# Mutations at the interface of a nanobody and a cupin domain protein

The binder, a nanobody, covers a mixed surface on a cupin domain-containing protein from Bacteroidales, where loops rich in charged residues border a largely hydrophobic patch of strands. All structures and binding outcomes here are computed, not measured.

Target sequence: MTRMGQTYADLLQYRPIFEERRWGEYKVVNTAEFSNGYKSITKQLKIKSDKSISYQLHRHRNEVWTFIDGEGVLVLDDIRSVVSRGDTVTIKKGVKHVIIAELYKIIKGYIIMCPFIILEIV

Starting binder sequence: QVQLQESGGGLVQPGGSLRLSCAASGLTSIPDSMSWYRQAPGKERELVATTHVGVGIDQYADSVKGRFTISRDNAKNTVSLQMNSLKPEDTAVYYCNLDGEAGGKDYDYWGQGTQVTVSS

This is the structural model for those sequences.
């Protein structure tokens, strides 16, 4: 696979812009293209109380999760931690991950998806 | 066709125990979670316990924590709920729920329910 990143035409193929899922919903809120041809997609997610996305990994993208509301358990390669409002987590390619919403709490957050780590500015 | 069959409900005195079981048939994938819900007359259905398959994380409603234990048989897609120290407030219809994704499509299956009655 060529790693020039996604073209503008590829970004226009991101459908759906909004999707309801068994675990909650997401909405694509931004797409960006960088000078090196790589692209990023930002999604806003809501994860229902006691639901999770599937426990999975991605071979070709990194993700940065920023939590804006709620509490949950993050599992990265079988290591558990608590996440809550204000936390930011980077998930590198190949790392298995899942987030599970705490009882009676809905998790809201943003996920940035890209083939490289976008930013490390302090 | 996916079917969930609950069993183990019944009448029990306060302080007693029951074990509920839910057997799934027709599943083509491993669920993301297996859960027990309950609904008392005139109330909304509420979560009792969930086990998150694959990561082994179990969650319990505050009202049952320490008294109920969810478990699953990894080989059979069977989930159980051990209910100890039962109280009249635990009286409800208990429902099994499986939640997951197969072939890119979400699924959310429910059993028919089993009655639990805690009374003198």
């Amino acid at each position: 696979m060529t790693r020039m990143g996604q073209t503008y035409a590829d970004l226009l193929q991101y459908r759906p812009i909004f999707e309801e899922r068994r675990w909650g919903e997401y909405k694509v809120v931004n797409t960006a293209e960088f000078s090196n041809g790589y692209k990023s997609i930002t999604k806003q997610l809501k994860i229902k109380s006691d639901k999770s996305i599937s426990y999975q990994l991605h071979r070709h993208r990194n993700e940065v999760w920023t939590f804006i509301d709620g509490e949950g358990v993050l599992v990265l390669d079988d290591i558990r931690s608590v996440v809550s409002r204000g936390d930011t987590v980077t998930i590198k390619k190949g790392v298995k991950h899942v987030i599970i919403a705490e009882l009676y709490k809905i998790i809201k957050g943003y996920i940035i998806m890209c083939p490289f780590i976008i930013l490390e500015i302090v | 066709q996916v079917q969930l069959q609950e069993s183990g409900g019944g009448l029990v005195q306060p302080g007693g125990s029951l074990r509920l079981s839910c057997a799934a048939s027709g599943l083509t994938s491993i669920p993301d979670s297996m859960s027990w819900y309950r609904q008392a007359p005139g109330k909304e259905r509420e979560l009792v316990a969930t086990t998150h398959v694959g990561v082994g994380i179990d969650q319990y409603a505050d009202s049952v924590k320490g008294r109920f234990t969810i478990s699953r048989d990894n080989a059979k897609n069977t989930v159980s709920l051990q209910m100890n120290s039962l109280k009249p407030e635990d009286t409800a219809v208990y429902y099994c729920n499986l939640d997951g994704e197969a072939g890119g499509k979400d699924y959310d299956y429910w059993g028919q329910g089993t009655q639990v009655t805690v009374s003198s």

Numbering is sequential along each chain, not by an antibody scheme, and residues belong to the binder unless labeled as the target's. Initially, D32 in CDR1 and D99, E101 and D106 in CDR3 form salt bridges to a basic region comprising target R21, R22 and K51. CDR2 lies against target Y55, V75, R80 and I100.

(1) S33R, in CDR1, is predicted to be favorable for binding. Serine has no stable partner, whereas arginine forms a salt bridge with target D50 and a hydrogen bond to its backbone. It also rests against target K51, but the new bonds apparently outweigh that nearby positive charge. This variant becomes the working design.

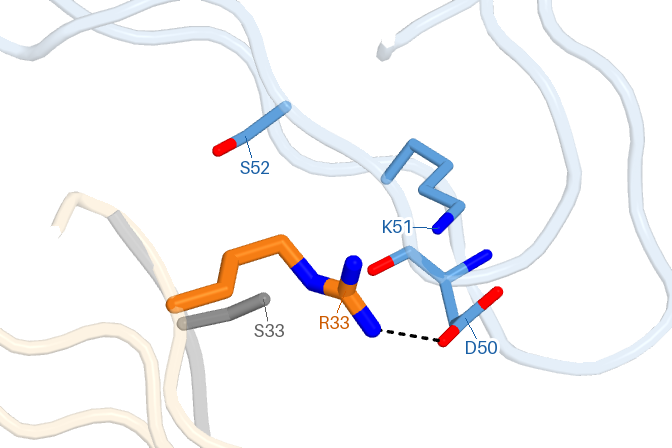
S33R beside target D50, K51 and S52, with the old side chain in gray, the new one in orange and target residues in blue. In every panel, a dashed line is a polar contact in that particular model; only those that persist from model to model count as bonds in the text.

(2) R33K, compared with the working design, is predicted to reduce affinity for the target. Lysine still touches target D50 and K51 but loses both bonds to the aspartate. Positive charge alone seems insufficient without arginine's reach and multiple hydrogen-bond donors, and R33 stays.

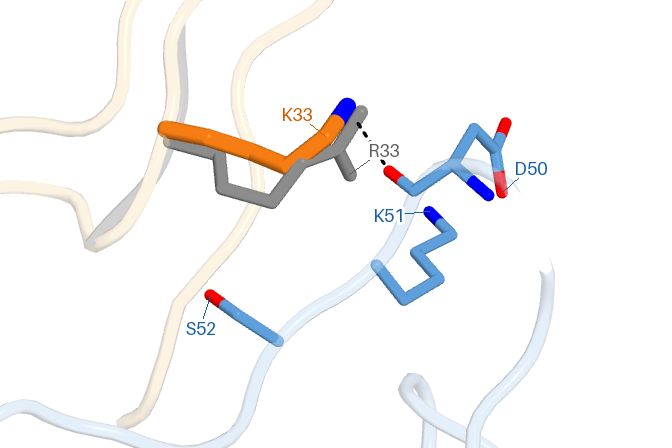
R33K beside target D50, K51 and S52.

(3) When Y107R is introduced into CDR3 of the working design, modelled binding declines. Both side chains only graze target R22, so local contacts do not explain the result. Elsewhere, target D50 loses its salt bridge with R33, a hydrogen bond with H52 and its packing against Q59, suggesting an indirect effect. Y107 is retained.

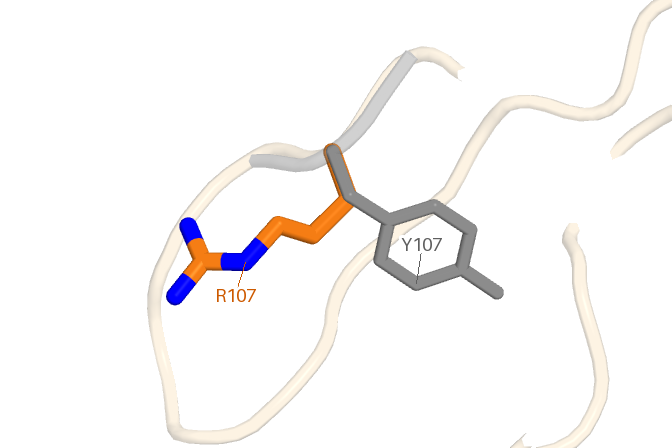
Y107R, with no target residue near enough to be drawn.

(4) The binder bearing E101Q is expected to stick to the target about as well as the working design. This CDR3 position trades a salt bridge with target R21 for a hydrogen bond to target S54, which may compensate. The mutation is not carried forward.

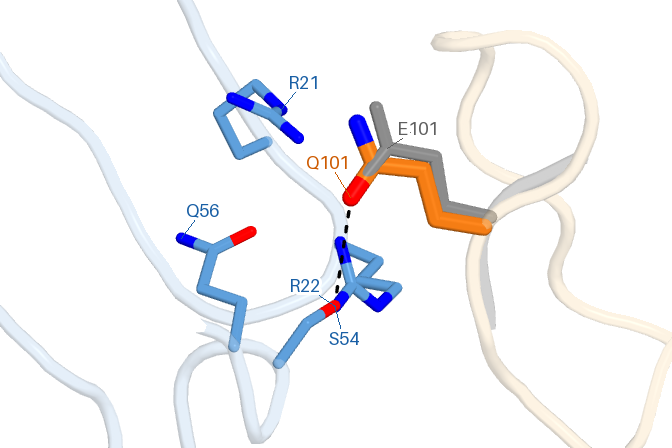
E101Q beside target R21, R22, S54 and Q56.

(5) G100D, in CDR3, is predicted to be strongly unfavorable for binding. The glycine backbone hydrogen-bonds to target R22, whereas aspartate finds no lasting contact despite its complementary charge. A side chain here may disturb the loop shape that this bond requires, and glycine is kept.

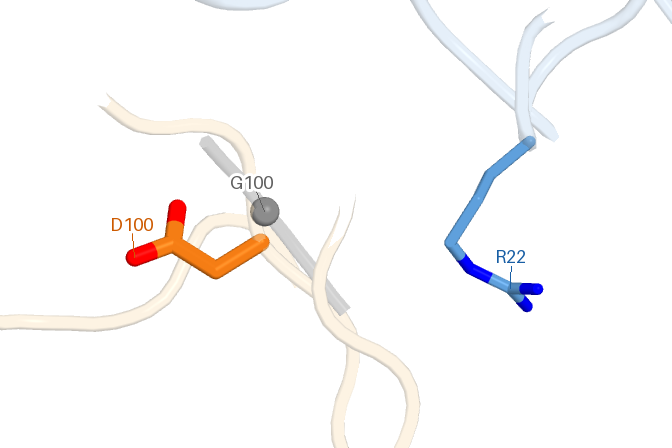
G100D beside target R22.

(6) Y107G, compared with the working design, is predicted to reduce affinity sharply and is discarded. The marginal contact with target R22 disappears, and target D50 loses the same interactions as with Y107R. Since neither arginine nor glycine substitutes for it, the tyrosine ring may help support CDR3.

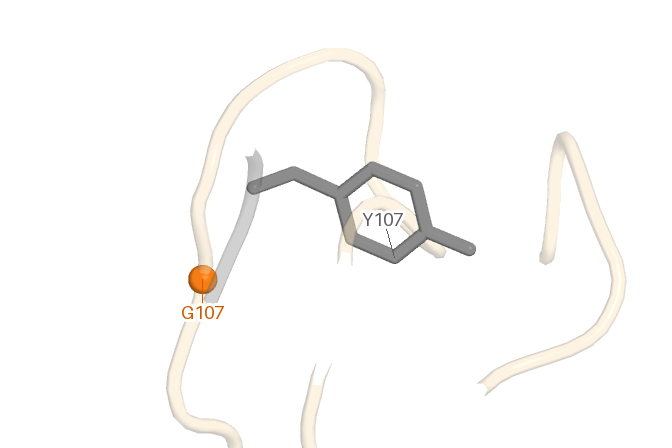
Y107G, with no target residue near enough to be drawn.

(7) When D106S is introduced into the working design, computed binding declines. This CDR3 aspartate forms salt bridges with target R21 and R22 and a hydrogen bond to the latter's backbone, while serine merely rests against target R22. The lost charge pairing is the likely cause, although contacts with target D50 also suffer. D106 remains.

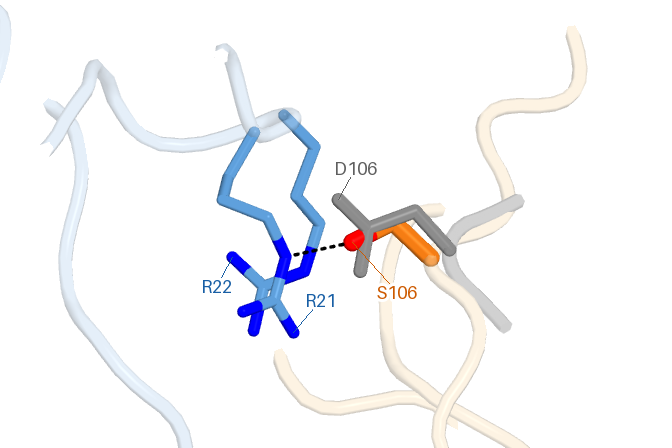
D106S beside target R21 and R22.

(8) The binder bearing D32Y is predicted to stick to the target far worse than the working design and is set aside. Aspartate provides a salt bridge to target R22 and a hydrogen bond to target S54. Removing its charge plausibly matters, but the variant cannot be placed reliably on the target, so the tyrosine's contacts are unknown.

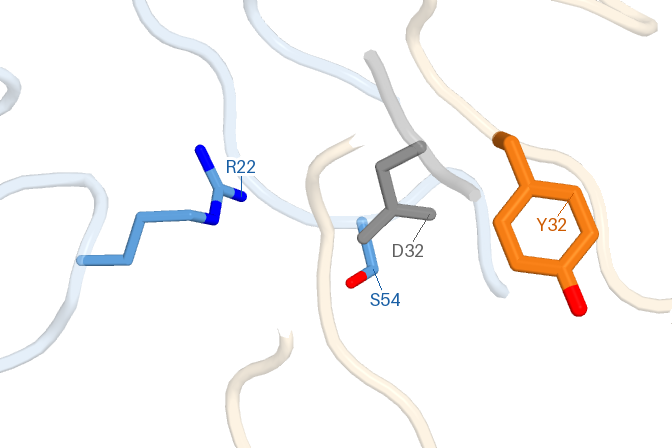
D32Y beside target R22 and S54.

(9) V55A, in CDR2, is predicted to be roughly neutral for binding. Valine lies against target Y55 and V75 and makes a backbone hydrogen bond to target R80, whereas alanine only brushes the hydrophobic patch. The extra bulk of valine appears to contribute little. The working design is unchanged.

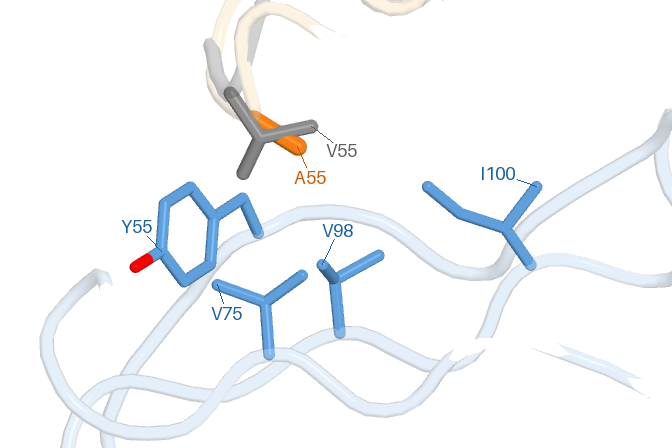
V55A beside target Y55, V75, V98 and I100.

(10) R33N+G56R+I57S, compared with the working design, is predicted to reduce affinity greatly, and the complex cannot be modelled with confidence. The mutations remove the arginine paired with target D50, add a positive charge near target R80, and replace an isoleucine seated against target R80 and I100 with a small polar residue. Any of these could contribute, and none is kept.

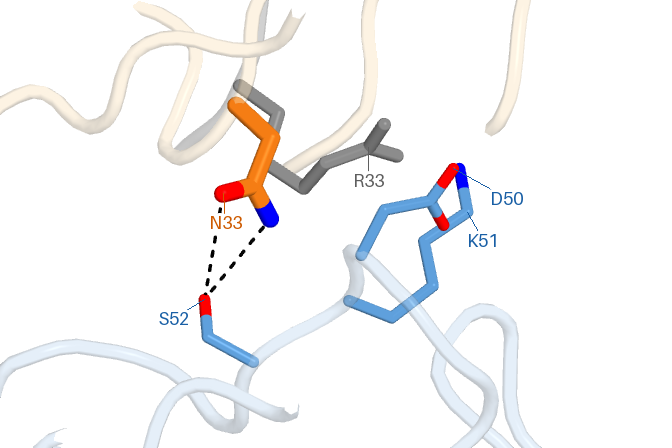
R33N beside target D50, K51 and S52.

(11) When R33T is introduced into the working design, predicted binding declines. Threonine only skims target S52 and is probably too short to reproduce arginine's bonds to target D50. New hydrogen bonds from Y37 to target D50 and from N97 to target K51 apparently do not make up the difference, so R33 stays.

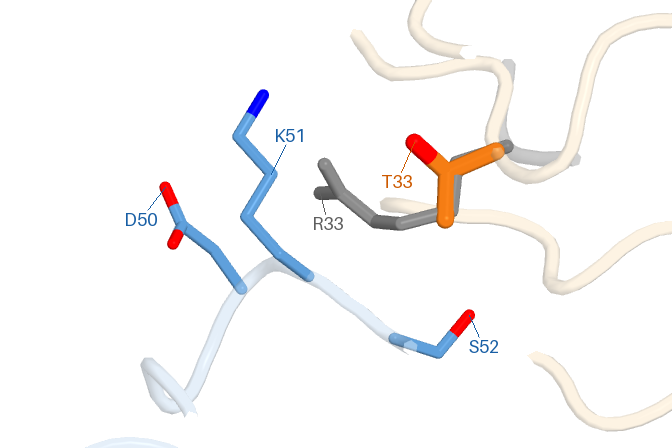
R33T beside target D50, K51 and S52.

(12) The binder bearing G54P, in CDR2, is expected to stick to the target better than the working design. Glycine scarcely reaches target Y55, whereas proline settles against it, and T50 gains a hydrogen bond to target D50. Added nonpolar contact is a plausible explanation, perhaps helped by a stiffer loop. G54P joins S33R in the working design.

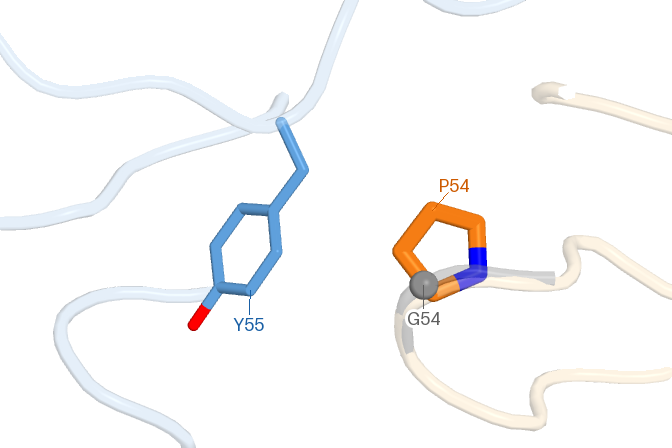
G54P beside target Y55.

(13) T50V+Q59R+G100V is predicted to be strongly unfavorable for binding and is not adopted. R59 replaces glutamine's hydrogen bond to target D50 with salt bridges to target D50 and E102. However, V50 lacks the hydroxyl to bond with target D50, and V100 loses the backbone hydrogen bond to target R22. These losses may outweigh the new charge pairs, but the individual effects are not separated.

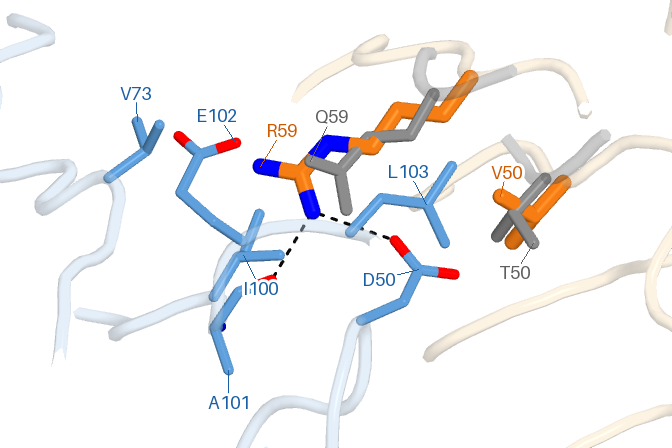
Q59R and T50V beside target D50, A101, E102 and L103.

(14) G100A, compared with the working design, is predicted to reduce affinity and is dropped. Adding only a methyl group removes the backbone hydrogen bond to target R22. Aspartate and valine lose the same bond, suggesting that the loop needs glycine's small size or conformational freedom.

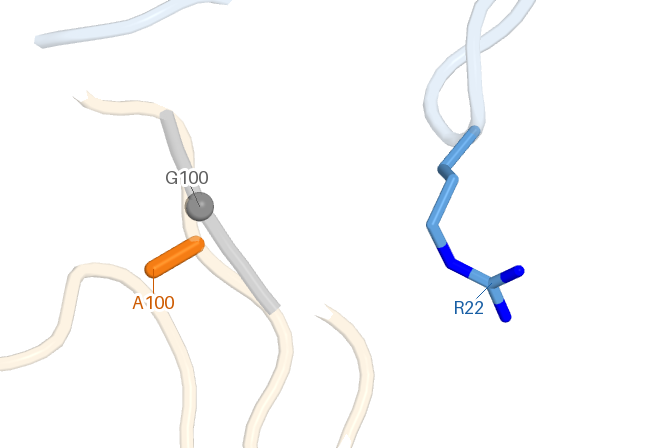
G100A beside target R22.

(15) When H52F+P54M+V55A is introduced into CDR2 of the working design, modelled binding improves. F52 gives up histidine's hydrogen bonds to target D50 but packs more broadly, against target D50 and S52 as well as target K51 and I100. M54 maintains contact with target Y55, so proline's rigidity seems dispensable here, and A55 keeps the backbone hydrogen bond to target R80. D99 also regains a salt bridge with target R22. Better packing may explain the gain, though no single mutation can be credited. All three are carried forward.

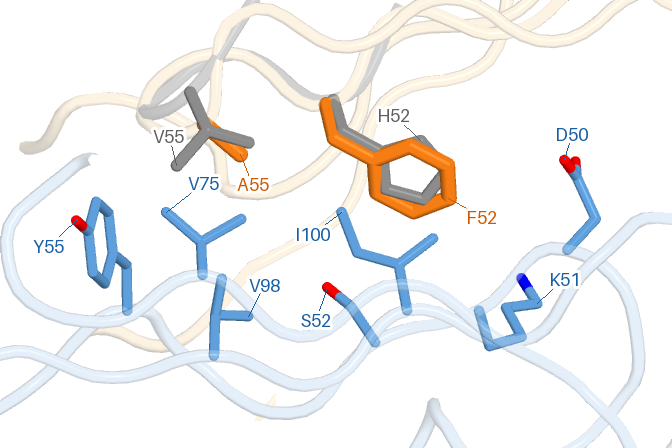
H52F and V55A beside target D50, K51, S52, Y55, V75 and I100.

(16) The binder bearing D32Y+R33S+D106N is predicted to stick to the target far worse than the working design and is rejected. Y32 still hydrogen-bonds to target S54 and N106 still touches target R22, but S33 has no stable partner. All three positions lose their salt bridges, and G100 loses its bond to target R22. The combined loss probably accounts for the decline, in line with the single mutations at these positions.

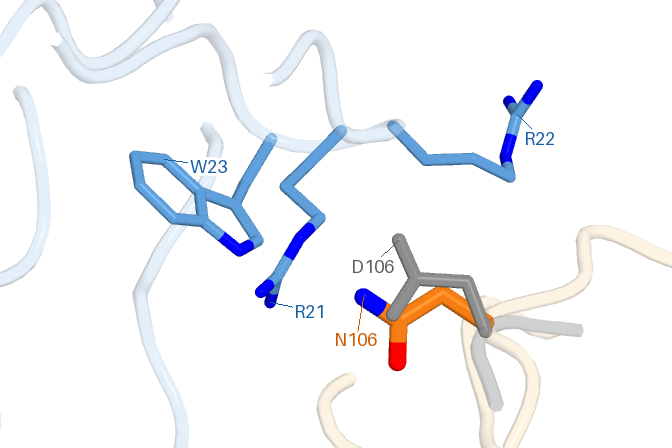
D106N beside target R21, R22 and W23.

The best design overall carries S33R+H52F+G54M+V55A. It is predicted to bind far better than the starting nanobody, and its interface is modelled with confidence.

Final binder sequence: QVQLQESGGGLVQPGGSLRLSCAASGLTSIPDRMSWYRQAPGKERELVATTFVMAGIDQYADSVKGRFTISRDNAKNTVSLQMNSLKPEDTAVYYCNLDGEAGGKDYDYWGQGTQVTVSS

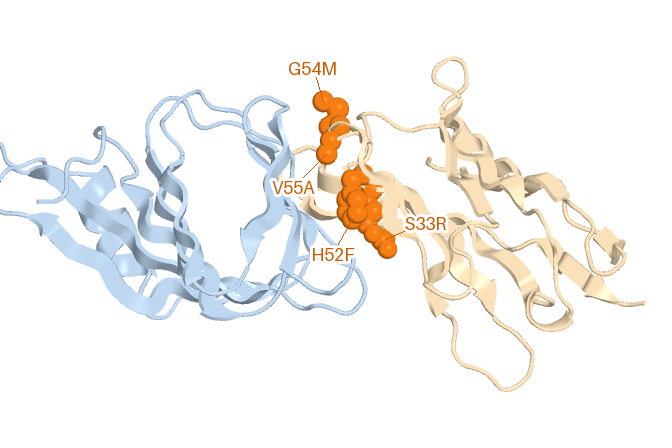
The final complex, with the target in pale blue, the binder in pale orange and side chains that differ from the start as orange spheres.

Against the target's charged loops, the predictions favor well-placed complementary charges. Aspartates at binder positions 32, 99 and 106 engage the basic region of target R21, R22 and K51, while the charge at position 101 appears optional. Target D50 is best served by arginine at position 33, accompanied by hydrogen bonds from T50 and Q59. Toward target Y55 and the hydrophobic strands, the favored CDR2 combines phenylalanine at 52, a nonpolar residue such as methionine or proline at 54, a small nonpolar residue at 55 and isoleucine at 57.

The predictions argue against neutralizing D32 or D106, replacing R33 with lysine or a short polar residue, and adding a side chain at G100. They also favor keeping Y107, even though it makes almost no direct contact with the target.